The target is an addiction module antidote protein of the HigA family, from Aeromonas.

Target sequence: MHNPPHPGELLGKKIGLKIAEAARRLGVSRVSLSRVVNCRASLTSELAYRLELAGCGMASSWLAMQNDYDLAVIRKGPQPAVKALHNEEEIK

Starting nanobody, numbered sequentially along the chain: QVQLQESGGGLVQPGGSLRLSCAASGSLLDASSLGWYRQPPGKQREWVATIYGPFFTHYADSVKGRFAISRDNAKNTVYLQMNDLKPEDTAVYYCNARNLAWSSWGQGTQVTVSS

A model of the two together, with the target as the first chain:
């Protein structure tokens, strides 16, 4: 998947309320919600579930978007030499 | 985990349309995301489209505005509507369903765009 969106991009479009009011309804700080909407913090499992309870998508879908984004970022960065976990003769 | 089978591929002229279907043997509600991928002749498999939940869609730049992914939970089926087809869209198209625990692939359906 090329350039998956940070879930904050979609969350900002889906909230439909000012950040302060949405944060109040979700039971999170305004700063915490704003950081997610501005793609500066991860959408956590806690926020994903509160969004589901608030009728805003499914928690599993929000978390899938976050996972795709995180993996895309990690794949672009450097990695150490990683050895296979199977075939112990090759791992040692 | 679900078993997937694609259908609806075929030969079509440039500018034509096709709708691909992907039928599942288990509930697609267990999947966190559903997607379409394609493998052009002699190339690596490439991502085409993803749907997260009921309506969060994301597309590769090469297909934006021409392709539409959708799902029908009652029929346990995912679709790819392909419009304004081009020769470069020629590929084997694969359906994917996944969640945090598993990822399942279909066997593929051939789409050929040729005059």
């Amino acid at each position: 998947m090329h350039n998956p969106p940070h879930p904050g991009e979609l969350l900002g479009k889906k909230i439909g309320l000012k950040i302060a009011e949405a944060a109040r309804r979700l039971g999170v700080s305004r700063v915490s919600l704003s950081r997610v909407v501005n793609c500066r913090a991860s959408l956590t499992s806690e926020l994903a579930y509160r969004l589901e309870l608030a009728g805003c998508g499914m928690a599993s879908s929000w978390l899938a978007m976050q996972n795709d984004y995180d993996l895309a970022v990690i794949r672009k960065g450097p990695q150490p030499a990683v050895k296979a976990l199977h075939n112990e003769e090759e791992i040692k | 985990q679900v078993q997937l089978q694609e259908s609806g591929g075929g030969l079509v002229q440039p500018g034509g349309s096709l709708r691909l279907s992907c039928a599942a043997s288990g509930s697609l509600l267990d999947a966190s995301s559903l997607g379409w991928y394609r493998q052009p002749p002699g190339k690596q498999r490439e991502w085409v489209a993803t749907i997260y939940g009921p309506f969060f869609t994301h597309y590769a730049d090469s297909v934006k505005g021409r392709f539409a992914i959708s799902r029908d939970n009652a029929k346990n089926t995912v679709y790819l509507q392909m419009n304004d087809l081009k020769p470069e869209d020629t590929a084997v198209y694969y359906c994917n369903a996944r969640n945090l625990a598993w990822s399942s692939w279909g066997q593929g359906t051939q789409v050929t765009v040729s005059s």

All structures here are predictions, and the binding changes come from a computational model that evaluates those interfaces, not from measurement.

## Mutant 1

L28I with H58D leaves predicted affinity essentially unchanged. CDR1 position 28 has no steady target contact with either side chain. In CDR2, Asp58 still rests against target Pro5 but lacks the hydrogen bond that His58 makes to the target's Asn3 backbone, so that bond appears dispensable. The starting design remains the baseline.

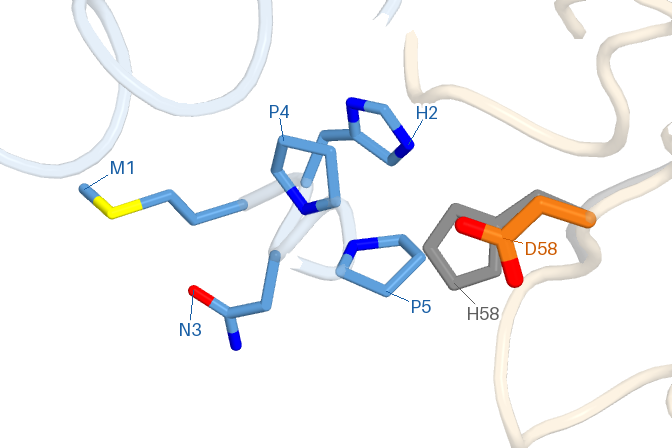
H58D beside target Met1 to Pro5, with the old side chain in gray, the new one in orange and the target in blue. Throughout, dashed lines are the polar contacts of just the one model drawn; the text follows the consensus of the predictions, so the two can differ.

## Mutant 2

G53N with R98F is computed to be unfavorable. In the baseline, CDR2 Gly53 hydrogen bonds through its backbone to target Ser61, and CDR3 Arg98 forms a salt bridge with target Asp68. The mutant cannot be placed reliably. Phenylalanine offers no charge to pair with aspartate, and asparagine may crowd the glycine site, but either could be responsible.

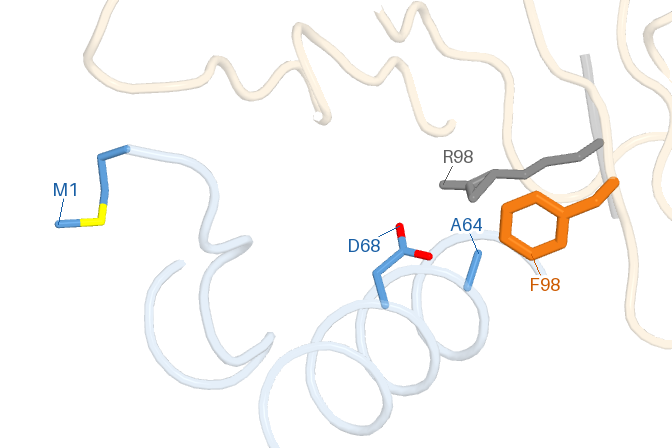
R98F with target Met1, Ala64 and Asp68.

## Mutant 3

L29S has no appreciable effect on predicted affinity. CDR1 Leu29 makes no lasting contact, and the smaller, polar serine only grazes target Met58. The position seems peripheral, and the baseline stays.

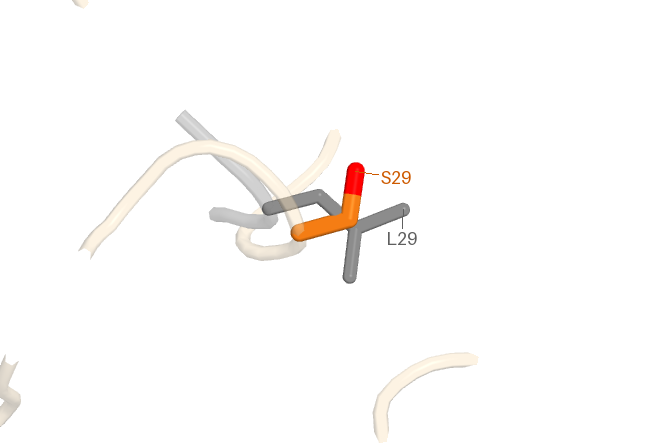
L29S, with no target residue near enough to draw.

## Mutant 4

P54D with H58V, both in CDR2, is predicted to stabilize the complex. Neither Pro54 nor Asp54 contacts the target steadily. Valine at binder position 58 gives up the hydrogen bond to target Asn3 and keeps the packing on Pro5. A compact nonpolar group may suit that proline ring, or removing the binder's proline may relax the loop; the contacts do not settle it. Both substitutions enter the baseline.

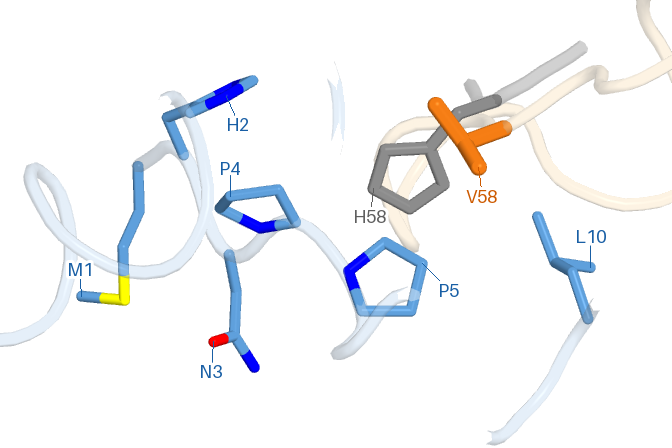
H58V with target Met1 to Pro5 and Leu10.

## Mutant 5

F56L is computed to be neutral. CDR2 Phe56 lies against target Leu10, Lys14, Trp62 and Met65. Leucine retains these except Met65, while binder Tyr52 picks up target Ser61. An aromatic ring appears unnecessary on this largely hydrophobic patch, though the baseline keeps Phe56.

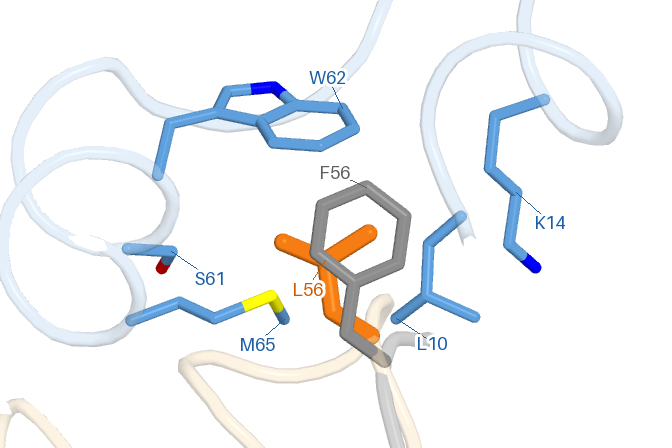
F56L with target Leu10, Lys14, Ser61, Trp62 and Met65.

## Mutant 6

With A31L, predicted affinity increases. CDR1 Ala31 only brushes target Met58, and leucine brushes Ser61 as well. Elsewhere, CDR3 Leu100 now packs against target Ser60. The direct contacts are so light that the benefit may come from how the loops settle. Leu31 is carried forward.

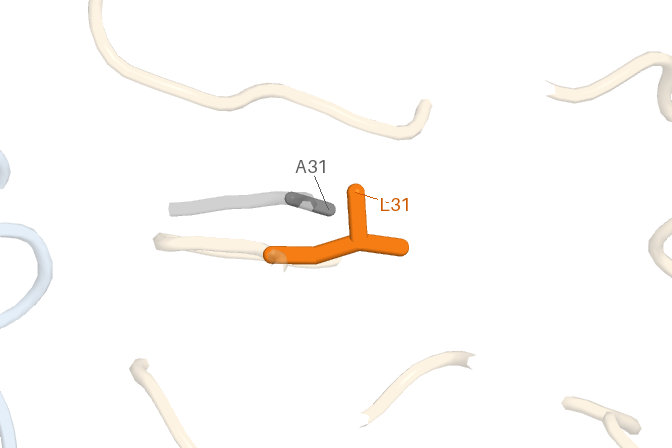
A31L, with no target residue within drawing range.

## Mutant 7

Y52H with L100F is predicted to destabilize the complex severely. Baseline Tyr52 in CDR2 lies across target Ala64 and Met65 and hydrogen bonds to Asp68, while CDR3 Leu100 sits on target Ser60 and Leu63. No dependable binding arrangement emerges for the mutant. The shorter histidine may fail to reach the aspartate, and phenylalanine may be too bulky, but their effects are not separated.

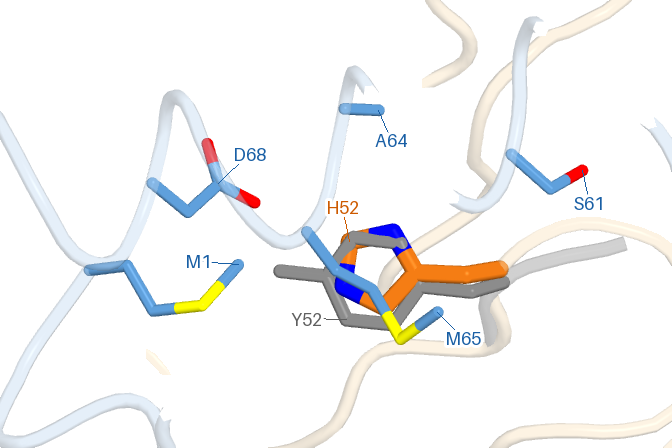
Y52H with target Met1, Ser61, Ala64, Met65 and Asp68.

## Mutant 8

Predicted affinity decreases sharply with S32Y and F56R. In the baseline, CDR1 Ser32 fits against target Ser60 and makes a backbone hydrogen bond to Ser61, and binder Phe56 covers target Pro5, Leu10 and Met65. The mutant's placement is uncertain, so its contacts cannot be read. Tyrosine may overfill the serine site, and arginine would bring charge to a nonpolar surface near target Lys14.

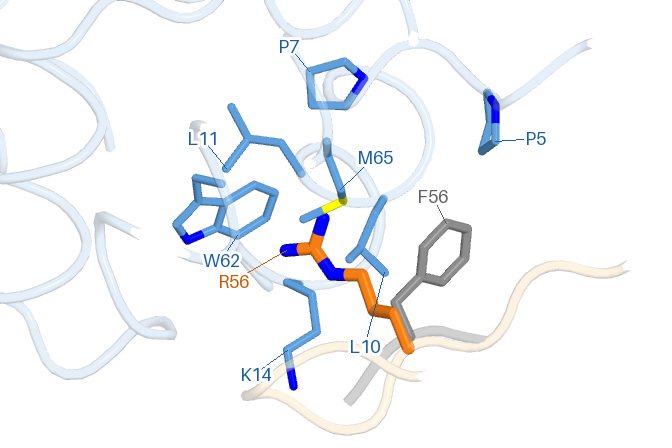
F56R laid onto the earlier design's pose, with target Pro5, Leu10, Lys14, Trp62 and Met65.

## Mutant 9

S32Q with R98N is computed to be strongly unfavorable. Binder Gln32 loses serine's hold on target Ser60 and Ser61 and only skims Ala64. Binder Asn98, short and neutral, leaves target Asp68 without the salt bridge. The nanobody shifts: framework Trp47 moves from target Met1 to Asn3 and Pro4, Phe56 trades target Pro5 for Gly57, and Leu100 leaves target Ser60. The new contacts apparently cannot replace the lost ones.

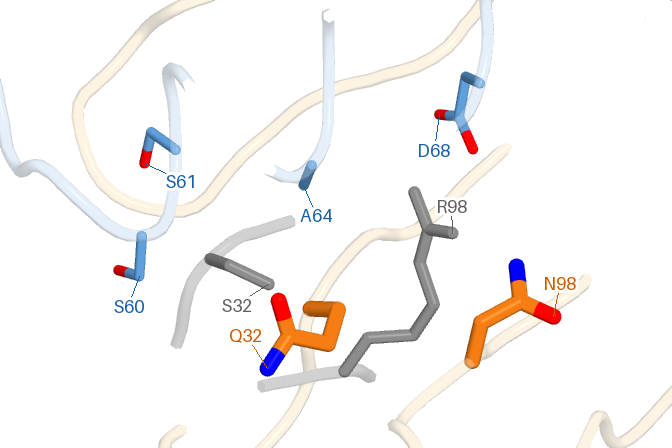
S32Q and R98N with target Ser60, Ser61, Ala64 and Asp68.

## Mutant 10

S32N with F55I lowers predicted affinity. Binder Asn32 keeps only faint contact with target Ser60, Ser61 and Ala64, without the backbone hydrogen bond. In the current baseline, CDR2 Phe55 packs on target Leu10, Gly57, Ser61, Trp62 and Met65, whereas isoleucine here merely grazes Lys14. Binder Leu100 also loses target Ser60. Both sites loosen, so this pair alone cannot assign the cost.

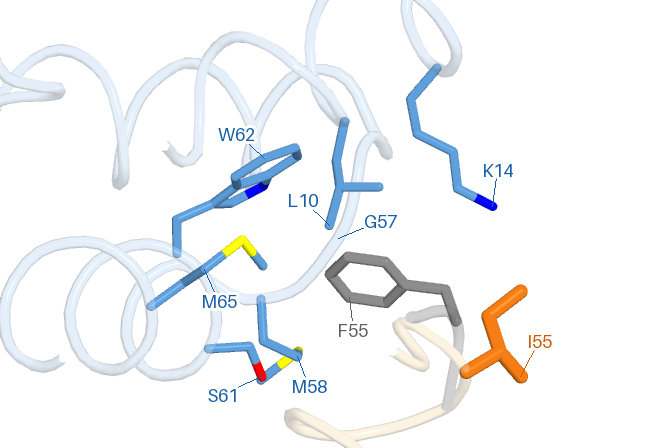
F55I with target Leu10, Lys14, Gly57, Ser61, Trp62 and Met65.

## Mutant 11

D30G makes no real difference to predicted affinity. CDR1 Asp30 has no consistent partner, and glycine lightly touches target Met58 and Ser60. The charge seems to contribute little, and the baseline is retained.

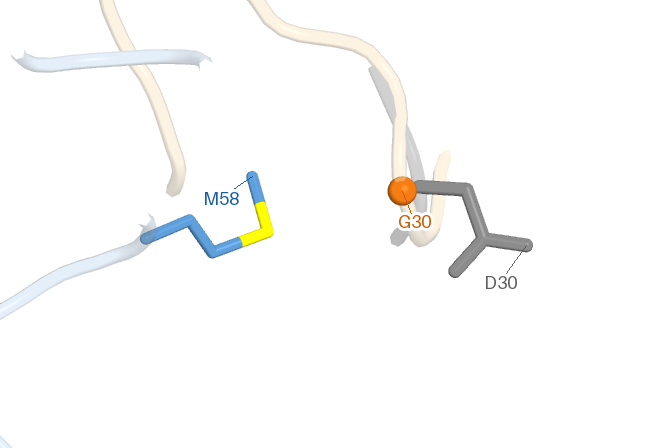
D30G near target Met58.

## Mutant 12

T50L with F55N, both in CDR2, is predicted to destabilize the complex. Binder Thr50 rests on target Met1, while leucine only brushes Pro4 and Asp68. Polar Asn55 holds none of phenylalanine's contacts, plausibly because it suits the hydrophobic patch poorly. As the nanobody repositions, Trp47 gains target Asn3 and Pro4, but Ser32 loses its bond to target Ser61 and Phe56 leaves target Pro5. Either substitution could drive the move.

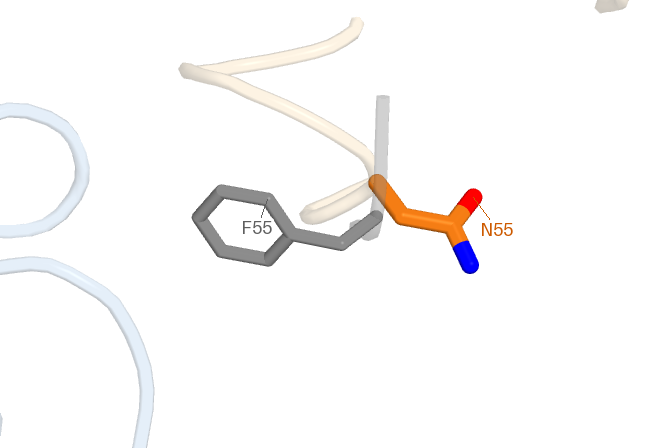
F55N with the old binder laid onto the new pose and no target residue close enough to draw.

## Mutant 13

S32N alone is computed to be unfavorable. Asparagine loses the backbone hydrogen bond to target Ser61 and only skims Ser60 and Ala64. The binder shifts, with Phe56 moving from target Pro5 to Trp62 and Leu100 leaving target Ser60. Even a modest enlargement at position 32 seems to disturb the fit against this helix, and it could account for the decline in mutant 10 without any cost from F55I.

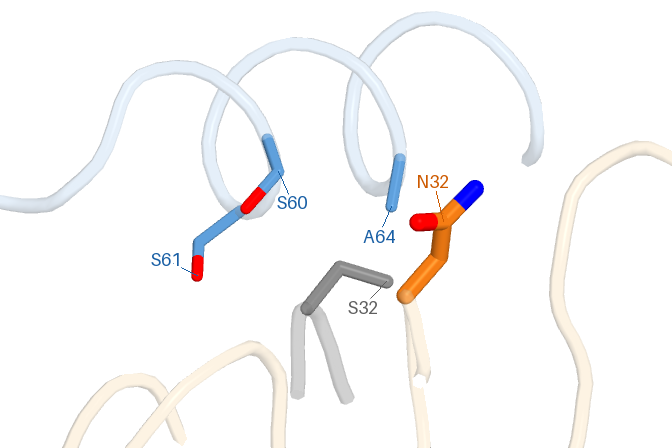
S32N with target Ser60, Ser61 and Ala64.

## Mutant 14

For G53R with F55Q, predicted affinity decreases greatly, and the model finds no trustworthy pose. Arginine adds a long side chain where binder Gly53 brings its backbone up to target Ser61. Glutamine replaces the Phe55 ring on the patch around target Trp62 with a polar amide. Crowding and lost hydrophobic packing are both plausible causes.

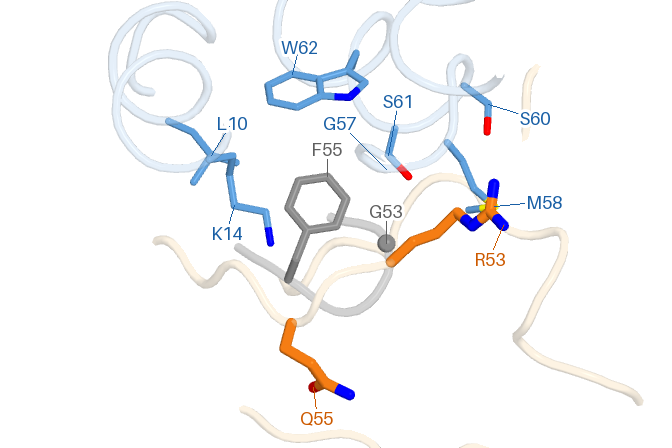
F55Q and G53R laid onto the earlier design's pose, with target Leu10, Lys14, Gly57, Ser60, Ser61 and Trp62.

## Mutant 15

S32N with T50M is predicted to weaken the complex. Binder Asn32 this time packs on target Ser60 and hydrogen bonds to it, but the backbone bond to Ser61 is again absent. Binder Met50 loses threonine's contact with target Met1. In the shifted pose, Trp47 reaches target Pro4, and Phe56 exchanges target Pro5 for Lys14 and Trp62. The new hydrogen bond does not rescue the design, and since S32N is costly alone, the effect of T50M is unclear.

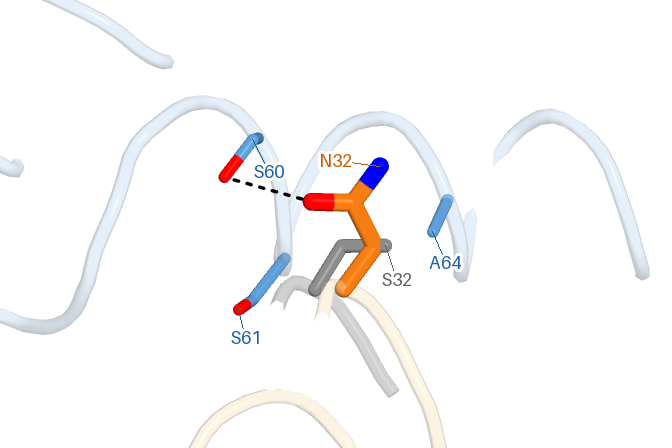
S32N beside target Ser60, Ser61 and Ala64.

## Mutant 16

F55I with F56G produces a large increase in predicted affinity. Binder Ile55 keeps phenylalanine's packing on target Gly57, Ser61 and Trp62, though not on Leu10 or Met65. Binder Gly56 gives up Pro5 and Met65 and only grazes Leu10. Meanwhile, the nanobody's Asp54 gains a backbone hydrogen bond to target Lys14, and Trp47 packs on target Pro4.

Shedding bulk and adding glycine's flexibility may let CDR2 seat better. Isoleucine makes little contact in mutant 10, so its fit appears to depend on its surroundings. Neither substitution is tested alone, and both join the baseline.

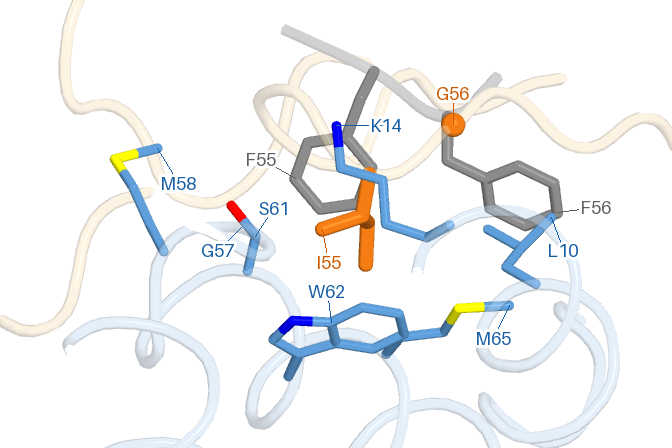
F55I and F56G with target Leu10, Lys14, Gly57, Ser61, Trp62 and Met65.

## Mutant 17

On the new baseline, D30G is again computed to be neutral. Aspartate and glycine both just touch target Met58, consistent with a tolerant position at the rim. Asp30 stays.

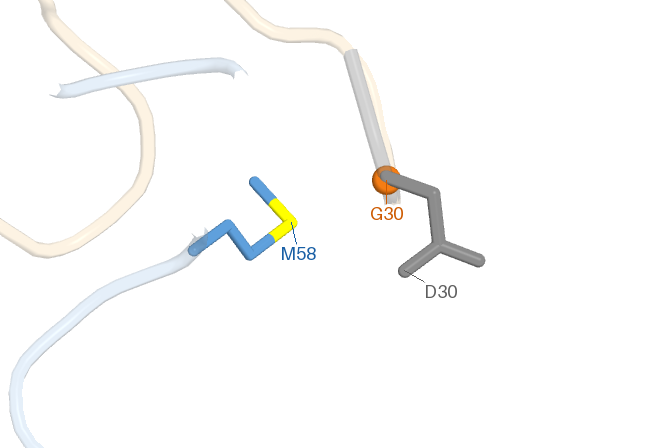
D30G beside target Met58.

## What the predictions favor

The best design is mutant 16, carrying A31L, P54D, F55I, F56G and H58V. Its interface is modelled with confidence, and its predicted affinity is far above that of the start.

Final sequence: QVQLQESGGGLVQPGGSLRLSCAASGSLLDLSSLGWYRQPPGKQREWVATIYGDIGTVYADSVKGRFAISRDNAKNTVYLQMNDLKPEDTAVYYCNARNLAWSSWGQGTQVTVSS

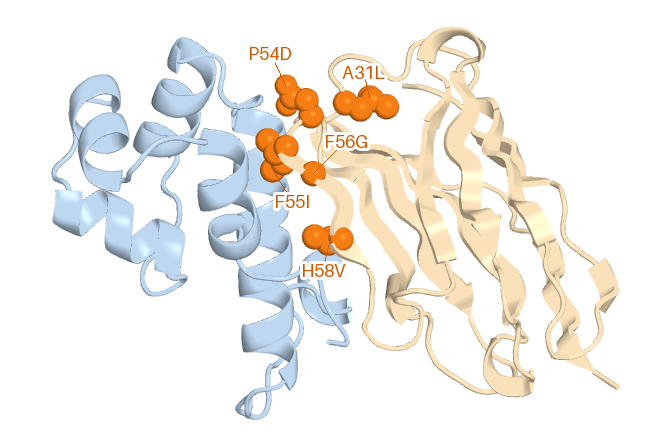
The final complex, with the target in pale blue, the binder in pale orange and side chains that differ from the start as orange spheres.

The predictions favor a close fit along the target helix from Ser60 to Asp68. Binder Ser32 and Gly53 make backbone hydrogen bonds to target Ser61, and Leu100 joins Ser32 against target Ser60. Binder Tyr52 covers target Ala64 and Met65 and hydrogen bonds to Asp68, which also pairs with the positive charge of Arg98. Small side chains at 32 and 53, tyrosine at 52, arginine at 98 and leucine at 100 are best kept, although among these only position 32 is tested alone.

Nearby, the model prefers compact nonpolar side chains: binder Ile55 on target Gly57, Ser61 and Trp62, and binder Val58 on target Pro5 and Leu10. Gly56 accompanies them, and Asp54 bonds through its backbone to target Lys14. The framework holds the target's N-terminus, with Trp47 on Asn3 and Pro4 and binder Asp61 packing and hydrogen bonding with Met1. In CDR1, leucine is favored over alanine at 31, while positions 28 to 30 tolerate the substitutions tried.

The predictions argue against enlarging binder Ser32. On the evidence of paired substitutions, they also discourage larger residues at 50 or 53, polar side chains at 55, arginine at 56, and removing the partners of target Asp68.